The target is D-alanine--poly(phosphoribitol) ligase subunit 2 from Alphaproteobacteria.

Target sequence: MRQRILTLIIENYGLGLDEPLSLDTQLLELNIIDSSAFFDLIEILQSEFSVTVPLEEIKPENFATASDIAHMMNNLTASTMA

Starting minibinder: SPPLIPPALQRELFQGLKKASKDASHYLKTGEMSLDETIDFVRREVAELEKGQTPETRRVLDSVADVIIMPLRRAAQ

Predicted starting complex, target first:
Amino acid sequence: MRQRILTLIIENYGLGLDEPLSLDTQLLELNIIDSSAFFDLIEILQSEFSVTVPLEEIKPENFATASDIAHMMNNLTASTMA
Amino acid sequence: SPPLIPPALQRELFQGLKKASKDASHYLKTGEMSLDETIDFVRREVAELEKGQTPETRRVLDSVADVIIMPLRRAAQ
Repeated sequence: MRQRILTLIIENYGLGLDEPLSLDTQLLELNIIDSSAFFDLIEILQSEFSVTVPLEEIKPENFATASDIAHMMNNLTASTMA
Repeated sequence: SPPLIPPALQRELFQGLKKASKDASHYLKTGEMSLDETIDFVRREVAELEKGQTPETRRVLDSVADVIIMPLRRAAQ
């Protein structure tokens, strides 16, 4: 899951960057995901993993890095399967 | 556990937040609004979405507004 999410972020937001994105790159702090693209990313994630991201999960700590996004998505996927 | 916000309402609020976020980014990038005006715009749009909502839903929407505003502040630096 983590590598897939990192790949999605690179493909949609990583073009033109001087250094490669990693699982620990600070996506919000470095403005790699800006306000215009943020909800588009959530829609991509929902479609890819067939889950809904509840609005209450839309917090800076859940979107700070690709690892944080993956942790959130893993928890949402596990809850849906239960 | 059931979601805090019903699915149909969540979809509606999500689209409102998405539109507010995209409009705010556009206004700031074009110079139509200053940073302070853009933040006020986001808060007004979110306040409109909060009308008729429960206190818990309003707190969630306020939290998402902060997520929208954070990148705008960084973009203005």

Nothing here was measured: structures and outcomes alike are computed predictions.

## Variant 1

Problem: What follows from the binder replacements Leu4→Lys, in the opening loop, and Leu17→Phe and Ser21→Phe, in helix 1?

Solution: The variant ranks lower than the start, which remains the incumbent. Lys4 loses a backbone hydrogen bond to target Glu56. Both new rings meet target Phe39, but position 17 lets go of target Leu55.

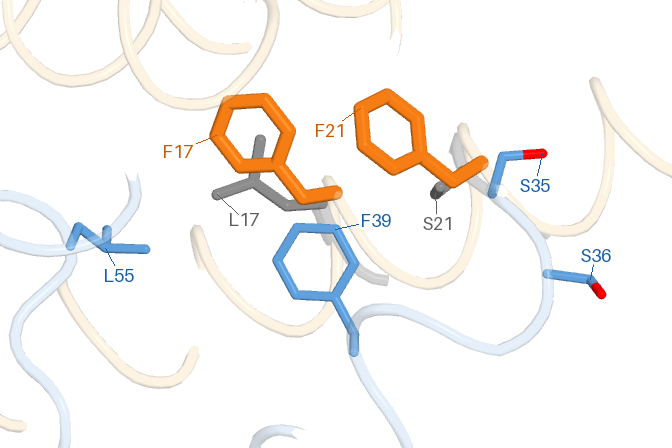
Ser21→Phe and Leu17→Phe near target Ser35, Phe39 and Leu55, with old side chains gray, new ones orange and target residues blue. The close-ups each come from a single predicted structure, whose polar contacts are dashed; the description keeps to bonds found in a majority of the models.

## Variant 2

Problem: How do Gln10→Ala and Ser25→Gln in helix 1 fare with Val60→Phe in helix 3?

Solution: The calculation disfavors them. Alanine cannot reproduce the hydrogen bonds from Gln10 to the backbone of target Val53 and Leu55, a plausible cost. Position 60 also loses its packing against that leucine.

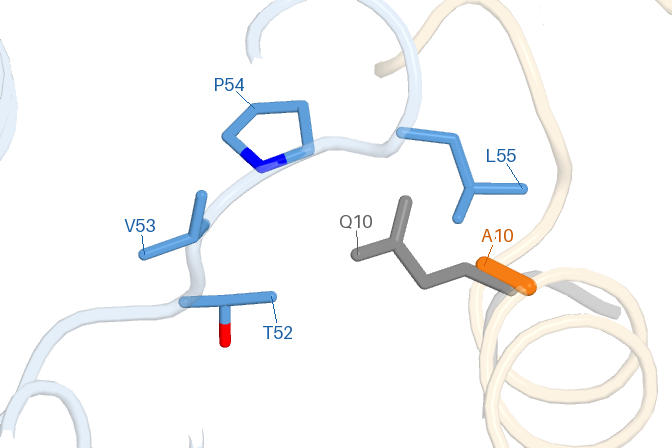
Gln10→Ala beside target Val53, Pro54 and Leu55.

## Variant 3

Problem: What do Phe14→Val and Lys18→Arg do in helix 1?

Solution: The modelled interface improves, and this becomes the incumbent. Val14 keeps target Phe39 and Leu55 while releasing Ile42 and Glu43. Arg18 retains the salt bridge to target Asp40 and trades the one to Glu43 for a hydrogen bond to the Phe39 backbone. The smaller valine may let the helix settle, though neither replacement is tested alone.

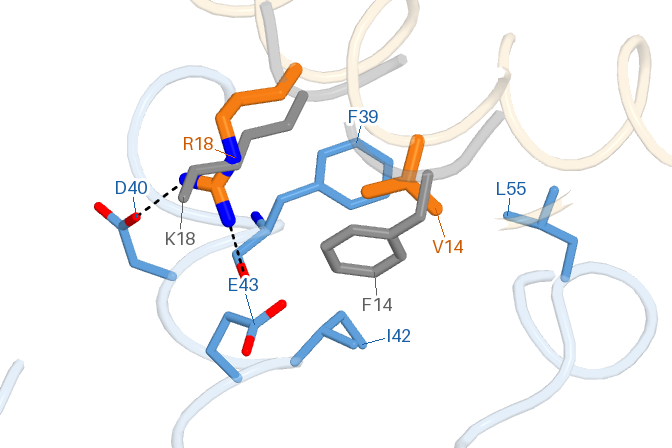
Lys18→Arg and Phe14→Val with target Phe39, Asp40, Glu43 and Leu55.

## Variant 4

Problem: How does the incumbent respond to Leu17→Lys and Arg18→Glu, plus Leu72→Gln in helix 3?

Solution: It becomes far less likely to bind, by the model, which finds no reliable placement for it. Presumably a charged lysine suits target Phe39 and Leu55 poorly, while glutamate repels target Asp40, formerly the arginine's partner.

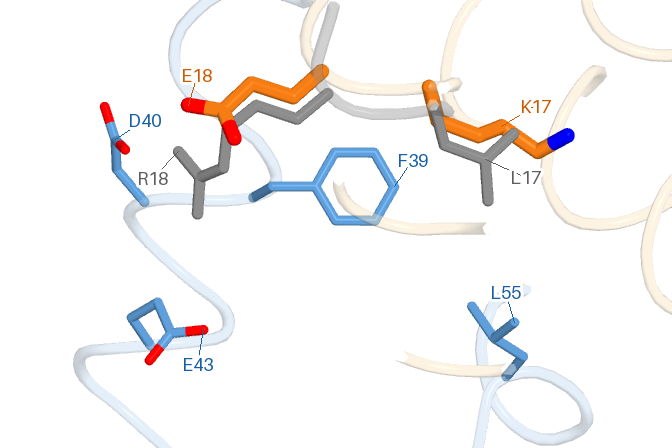
Arg18→Glu and Leu17→Lys, overlaid on the incumbent's pose, near target Phe39, Asp40 and Leu55.

## Variant 5

Problem: Where does a variant with Val14→Ile, Ser21→Val and, late in helix 3, Ala75→Gln rank?

Solution: Far lower. Positions 14 and 75 keep their contacts. Val21 presses against target Ser35 and Ser36, and the binder's neighboring Lys22 loses its hold on the latter, suggesting that the branched side chain crowds this spot.

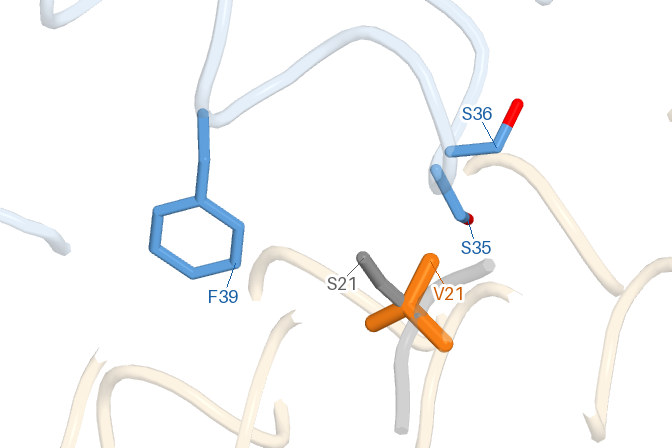
Ser21→Val beside target Ser35, Ser36 and Phe39.

## Variant 6

Problem: What is the effect of Leu4→Ile with Ser21→Ala?

Solution: The ranking is essentially unchanged, and the incumbent stays. Ile4 preserves the backbone hydrogen bond to target Glu56. Ala21 gives up serine's bond to target Ser35, so small size may matter more here than the hydroxyl.

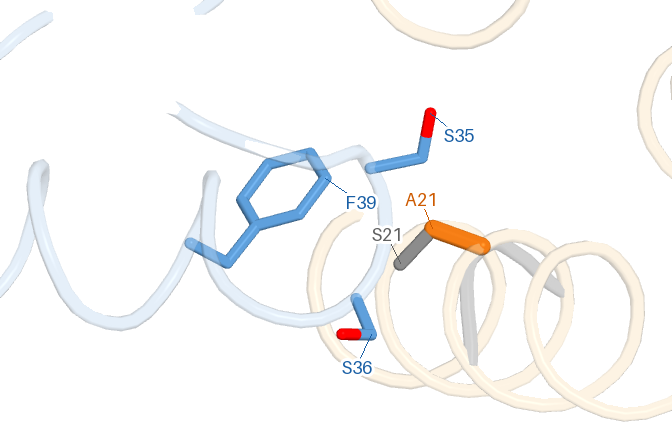
Ser21→Ala beside target Ser35, Ser36 and Phe39.

## Variant 7

Problem: What happens when helix 3 takes Leu61→Arg and Asp66→Asn?

Solution: The modelled interface deteriorates sharply. Local contacts explain little: Leu61 only grazes target Leu55, Arg61 has no lasting partner, and position 66 keeps target Pro60. Losing leucine may disturb the binder's own packing.

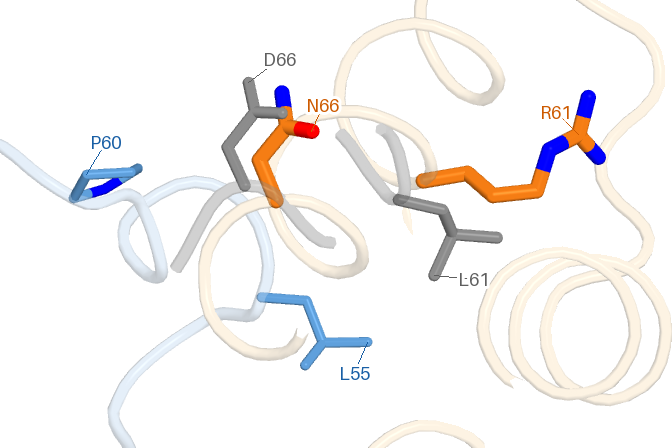
Asp66→Asn and Leu61→Arg with target Leu55 and Pro60.

## Variant 8

Problem: How does the calculation treat Gln10→Lys combined with Ile68→Met in helix 3?

Solution: The pair is disfavored. Lys10 hydrogen-bonds to target Gln46 and Val53 but loses Leu55; unlike glutamine's amide, its amine can only donate hydrogen bonds. Met68 also lacks isoleucine's contact with target Phe39, so either could be responsible.

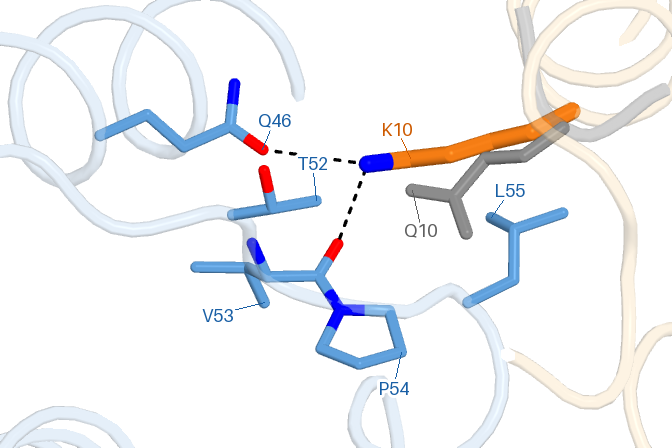
Gln10→Lys among target Gln46, Val53 and Leu55.

## Variant 9

Problem: What comes of Leu4→Asn, Ser21→Leu and, in helix 3, Ser63→Val?

Solution: By the model, binding is much less likely. Positions 4 and 63 keep their partners. Leu21 exchanges the hydrogen bond to target Ser35 for packing, and binder Lys22 again parts from target Ser36, consistent with crowding.

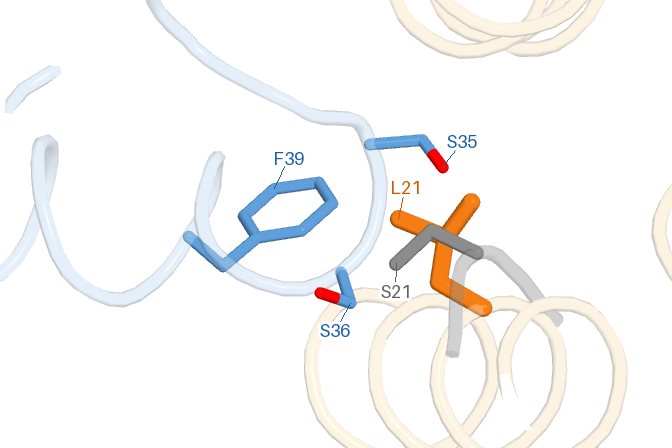
Ser21→Leu near target Ser35, Ser36 and Phe39.

## Variant 10

Problem: How does Gln10→Lys fare alongside Ser25→Glu and, in helix 3, Val64→Ser?

Solution: This variant ranks far below the incumbent. Lys10 again misses the backbone of target Leu55, and binder Val14 and Leu17 lose that residue too. Glu25 gains hydrogen bonds but brings negative charge close to target Asp34, while Ser64 swaps nonpolar packing on target Ile58 for a hydrogen bond. The new bonds apparently cannot offset these costs.

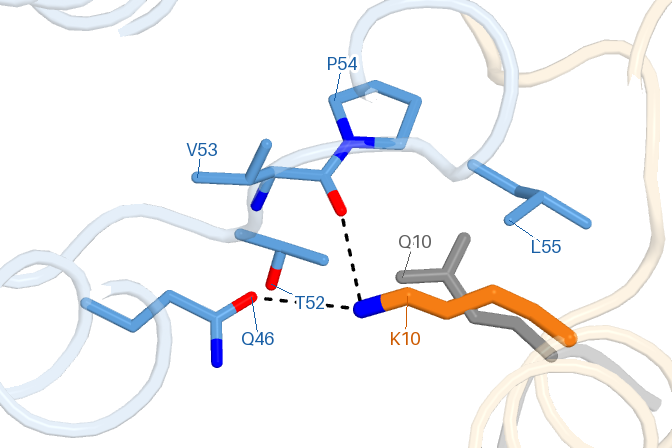
Gln10→Lys with target Gln46, Val53 and Leu55.

## Variant 11

Problem: What if helix 1 carries Leu17→Phe, Arg18→Tyr and Lys22→Asn?

Solution: The calculation strongly disfavors it. Both salt bridges to target Asp40 vanish, leaving a hydrogen bond from neutral Tyr18, probably a poor substitute for two positive charges. Phe17 again fails to contact target Leu55.

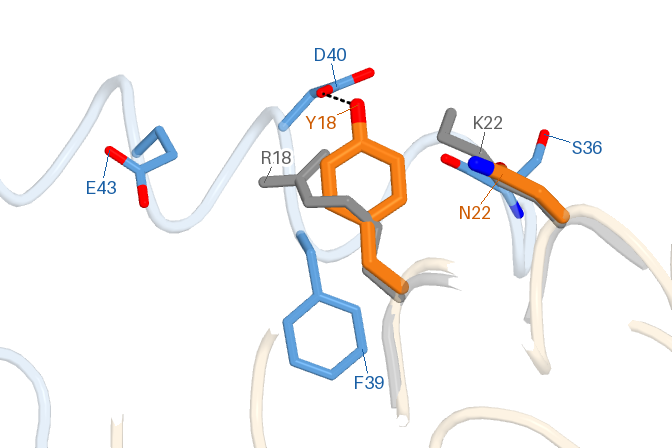
Arg18→Tyr and Lys22→Asn near target Ser36, Phe39 and Asp40.

## Variant 12

Problem: What does the model make of Gln10→Met, Leu17→Tyr and Arg18→Val?

Solution: It judges binding far less likely and yields no trustworthy arrangement. The old contacts suggest why: methionine lacks the amide that bonds to the target's backbone, and valine cannot form a salt bridge with target Asp40.

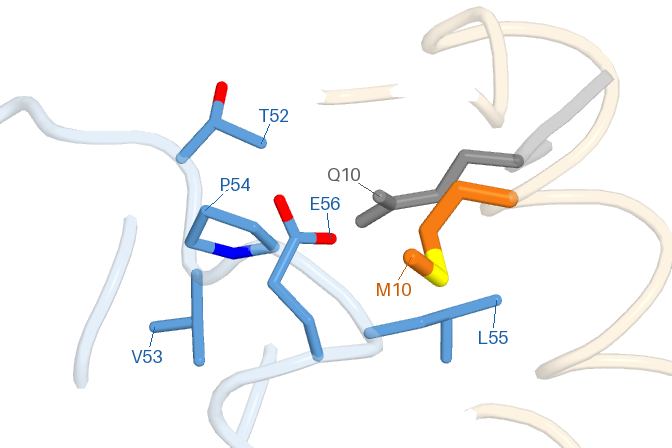
Gln10→Met, overlaid on the incumbent's pose, beside target Val53, Pro54 and Leu55.

## Variant 13

Problem: How do Val14→Met, Arg18→Tyr and Val64→Phe affect the modelled interface?

Solution: It deteriorates greatly, although Met14 adds target Ile58 and Phe64 adds target Phe38, Phe39 and Leu55. Neither binder position 18 nor Lys22 now pairs with target Asp40, and extra hydrophobic contact seems unable to compensate.

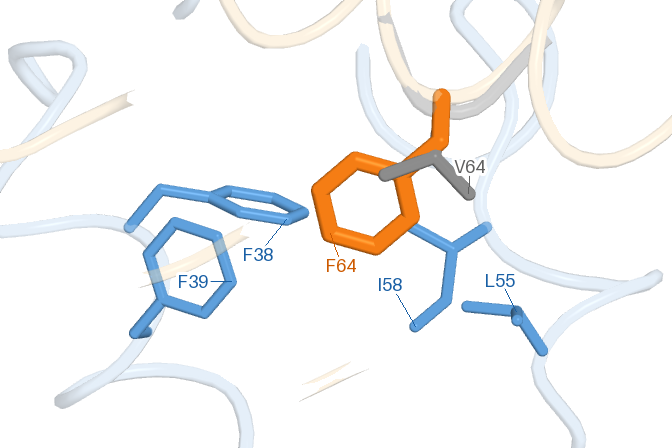
Val64→Phe among target Phe38, Phe39, Leu55 and Ile58.

## Variant 14

Problem: Where do Leu17→Pro, Ser21→Gln and Lys22→Gln leave the design?

Solution: It ranks much lower. Pro17 loses target Leu55 and may distort helix 1, since proline lacks a backbone NH. Gln21 adds packing, but Gln22 abandons both of lysine's partners, target Ser36 and Asp40.

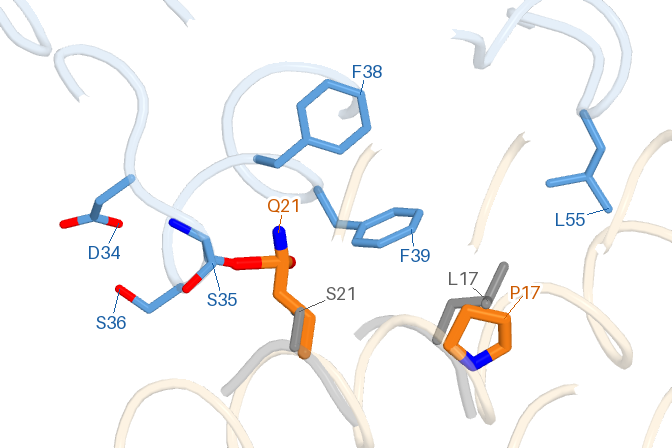
Ser21→Gln and Leu17→Pro with target Ser35, Ser36, Phe39 and Leu55.

## Variant 15

Problem: What results from Arg18→Lys with Pro71→Leu and Arg74→Ile in helix 3?

Solution: The calculation favors this variant, making it the incumbent. Lys18 forms salt bridges with both Asp40 and Glu43 of the target. Where Pro71 meets target Leu28 and Asn31, Leu71 reaches Leu28, Asp34, Ser35 and Phe38. Ile74 keeps target Glu29 and Asn31 but drops Leu30. Leucine may fill this surface better and steady the helix, though its contribution is not isolated.

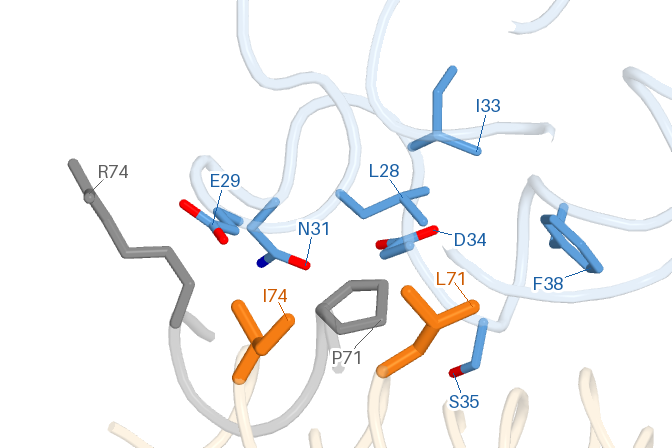
Pro71→Leu and Arg74→Ile near target Leu28, Glu29, Asn31 and Phe38.

## Variant 16

Problem: How does a variant with Gln10→Trp and Ala75→Arg compare with this incumbent?

Solution: It is predicted to be far less likely to bind. Trp10 lies against target Gln46, Thr52 and Val53, keeping the Val53 hydrogen bond but losing Pro54 and Leu55. Arg75 only brushes the target, making tryptophan the likelier cause.

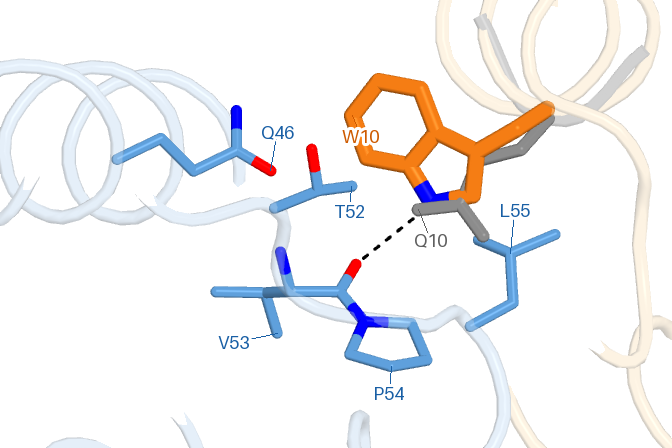
Gln10→Trp among target Gln46, Thr52, Val53 and Leu55.

## Variant 17

Problem: What do Arg58→Lys and Ser63→Ala do in helix 3?

Solution: The variant ranks about level, so the incumbent stands. Neither residue at position 58 engages the target consistently, and Ala63 loses only a glancing contact with target Ile58.

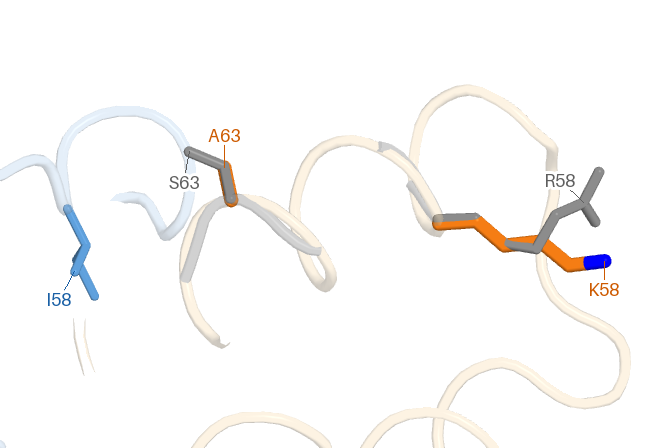
Ser63→Ala and Arg58→Lys with target Ile58.

## The resulting design

Variant 15 is the overall best and ranks far higher than the start. It carries Phe14→Val, Pro71→Leu and Arg74→Ile, with position 18 back to lysine.

Final sequence: SPPLIPPALQRELVQGLKKASKDASHYLKTGEMSLDETIDFVRREVAELEKGQTPETRRVLDSVADVIIMLLRIAAQ

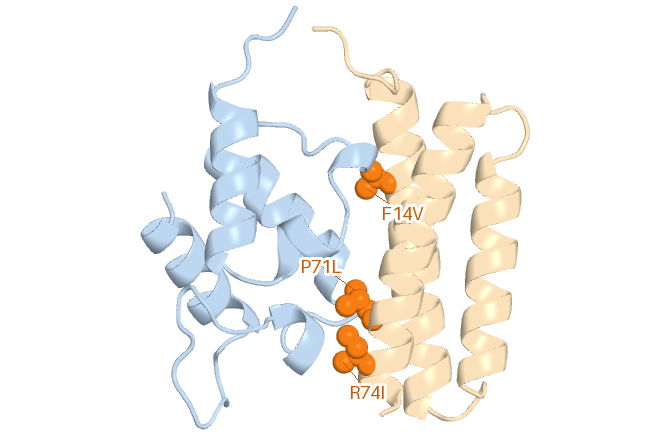
The final complex, with the target pale blue, the binder pale orange and side chains that differ from the start as orange spheres.

The predictions favor moderately sized aliphatic side chains over target Phe39 and Leu55, supplied by binder Val14, Leu17, Val60, Val64 and Ile68, with Leu71 extending the cover to target Leu28 and Phe38. Around this patch, they favor glutamine at binder position 10 to bond with the backbone of target Val53 and Leu55, positive charges at 18 and 22 facing target Asp40, and serine or alanine at 21 beside target Ser35.

Because replacements come in groups, what to avoid is inferred: larger residues at binder position 21; aromatics, lysine or proline at 17; neutral or acidic residues at 18; loss of Gln10, Lys22 or Leu61; and negative charge next to target Asp34.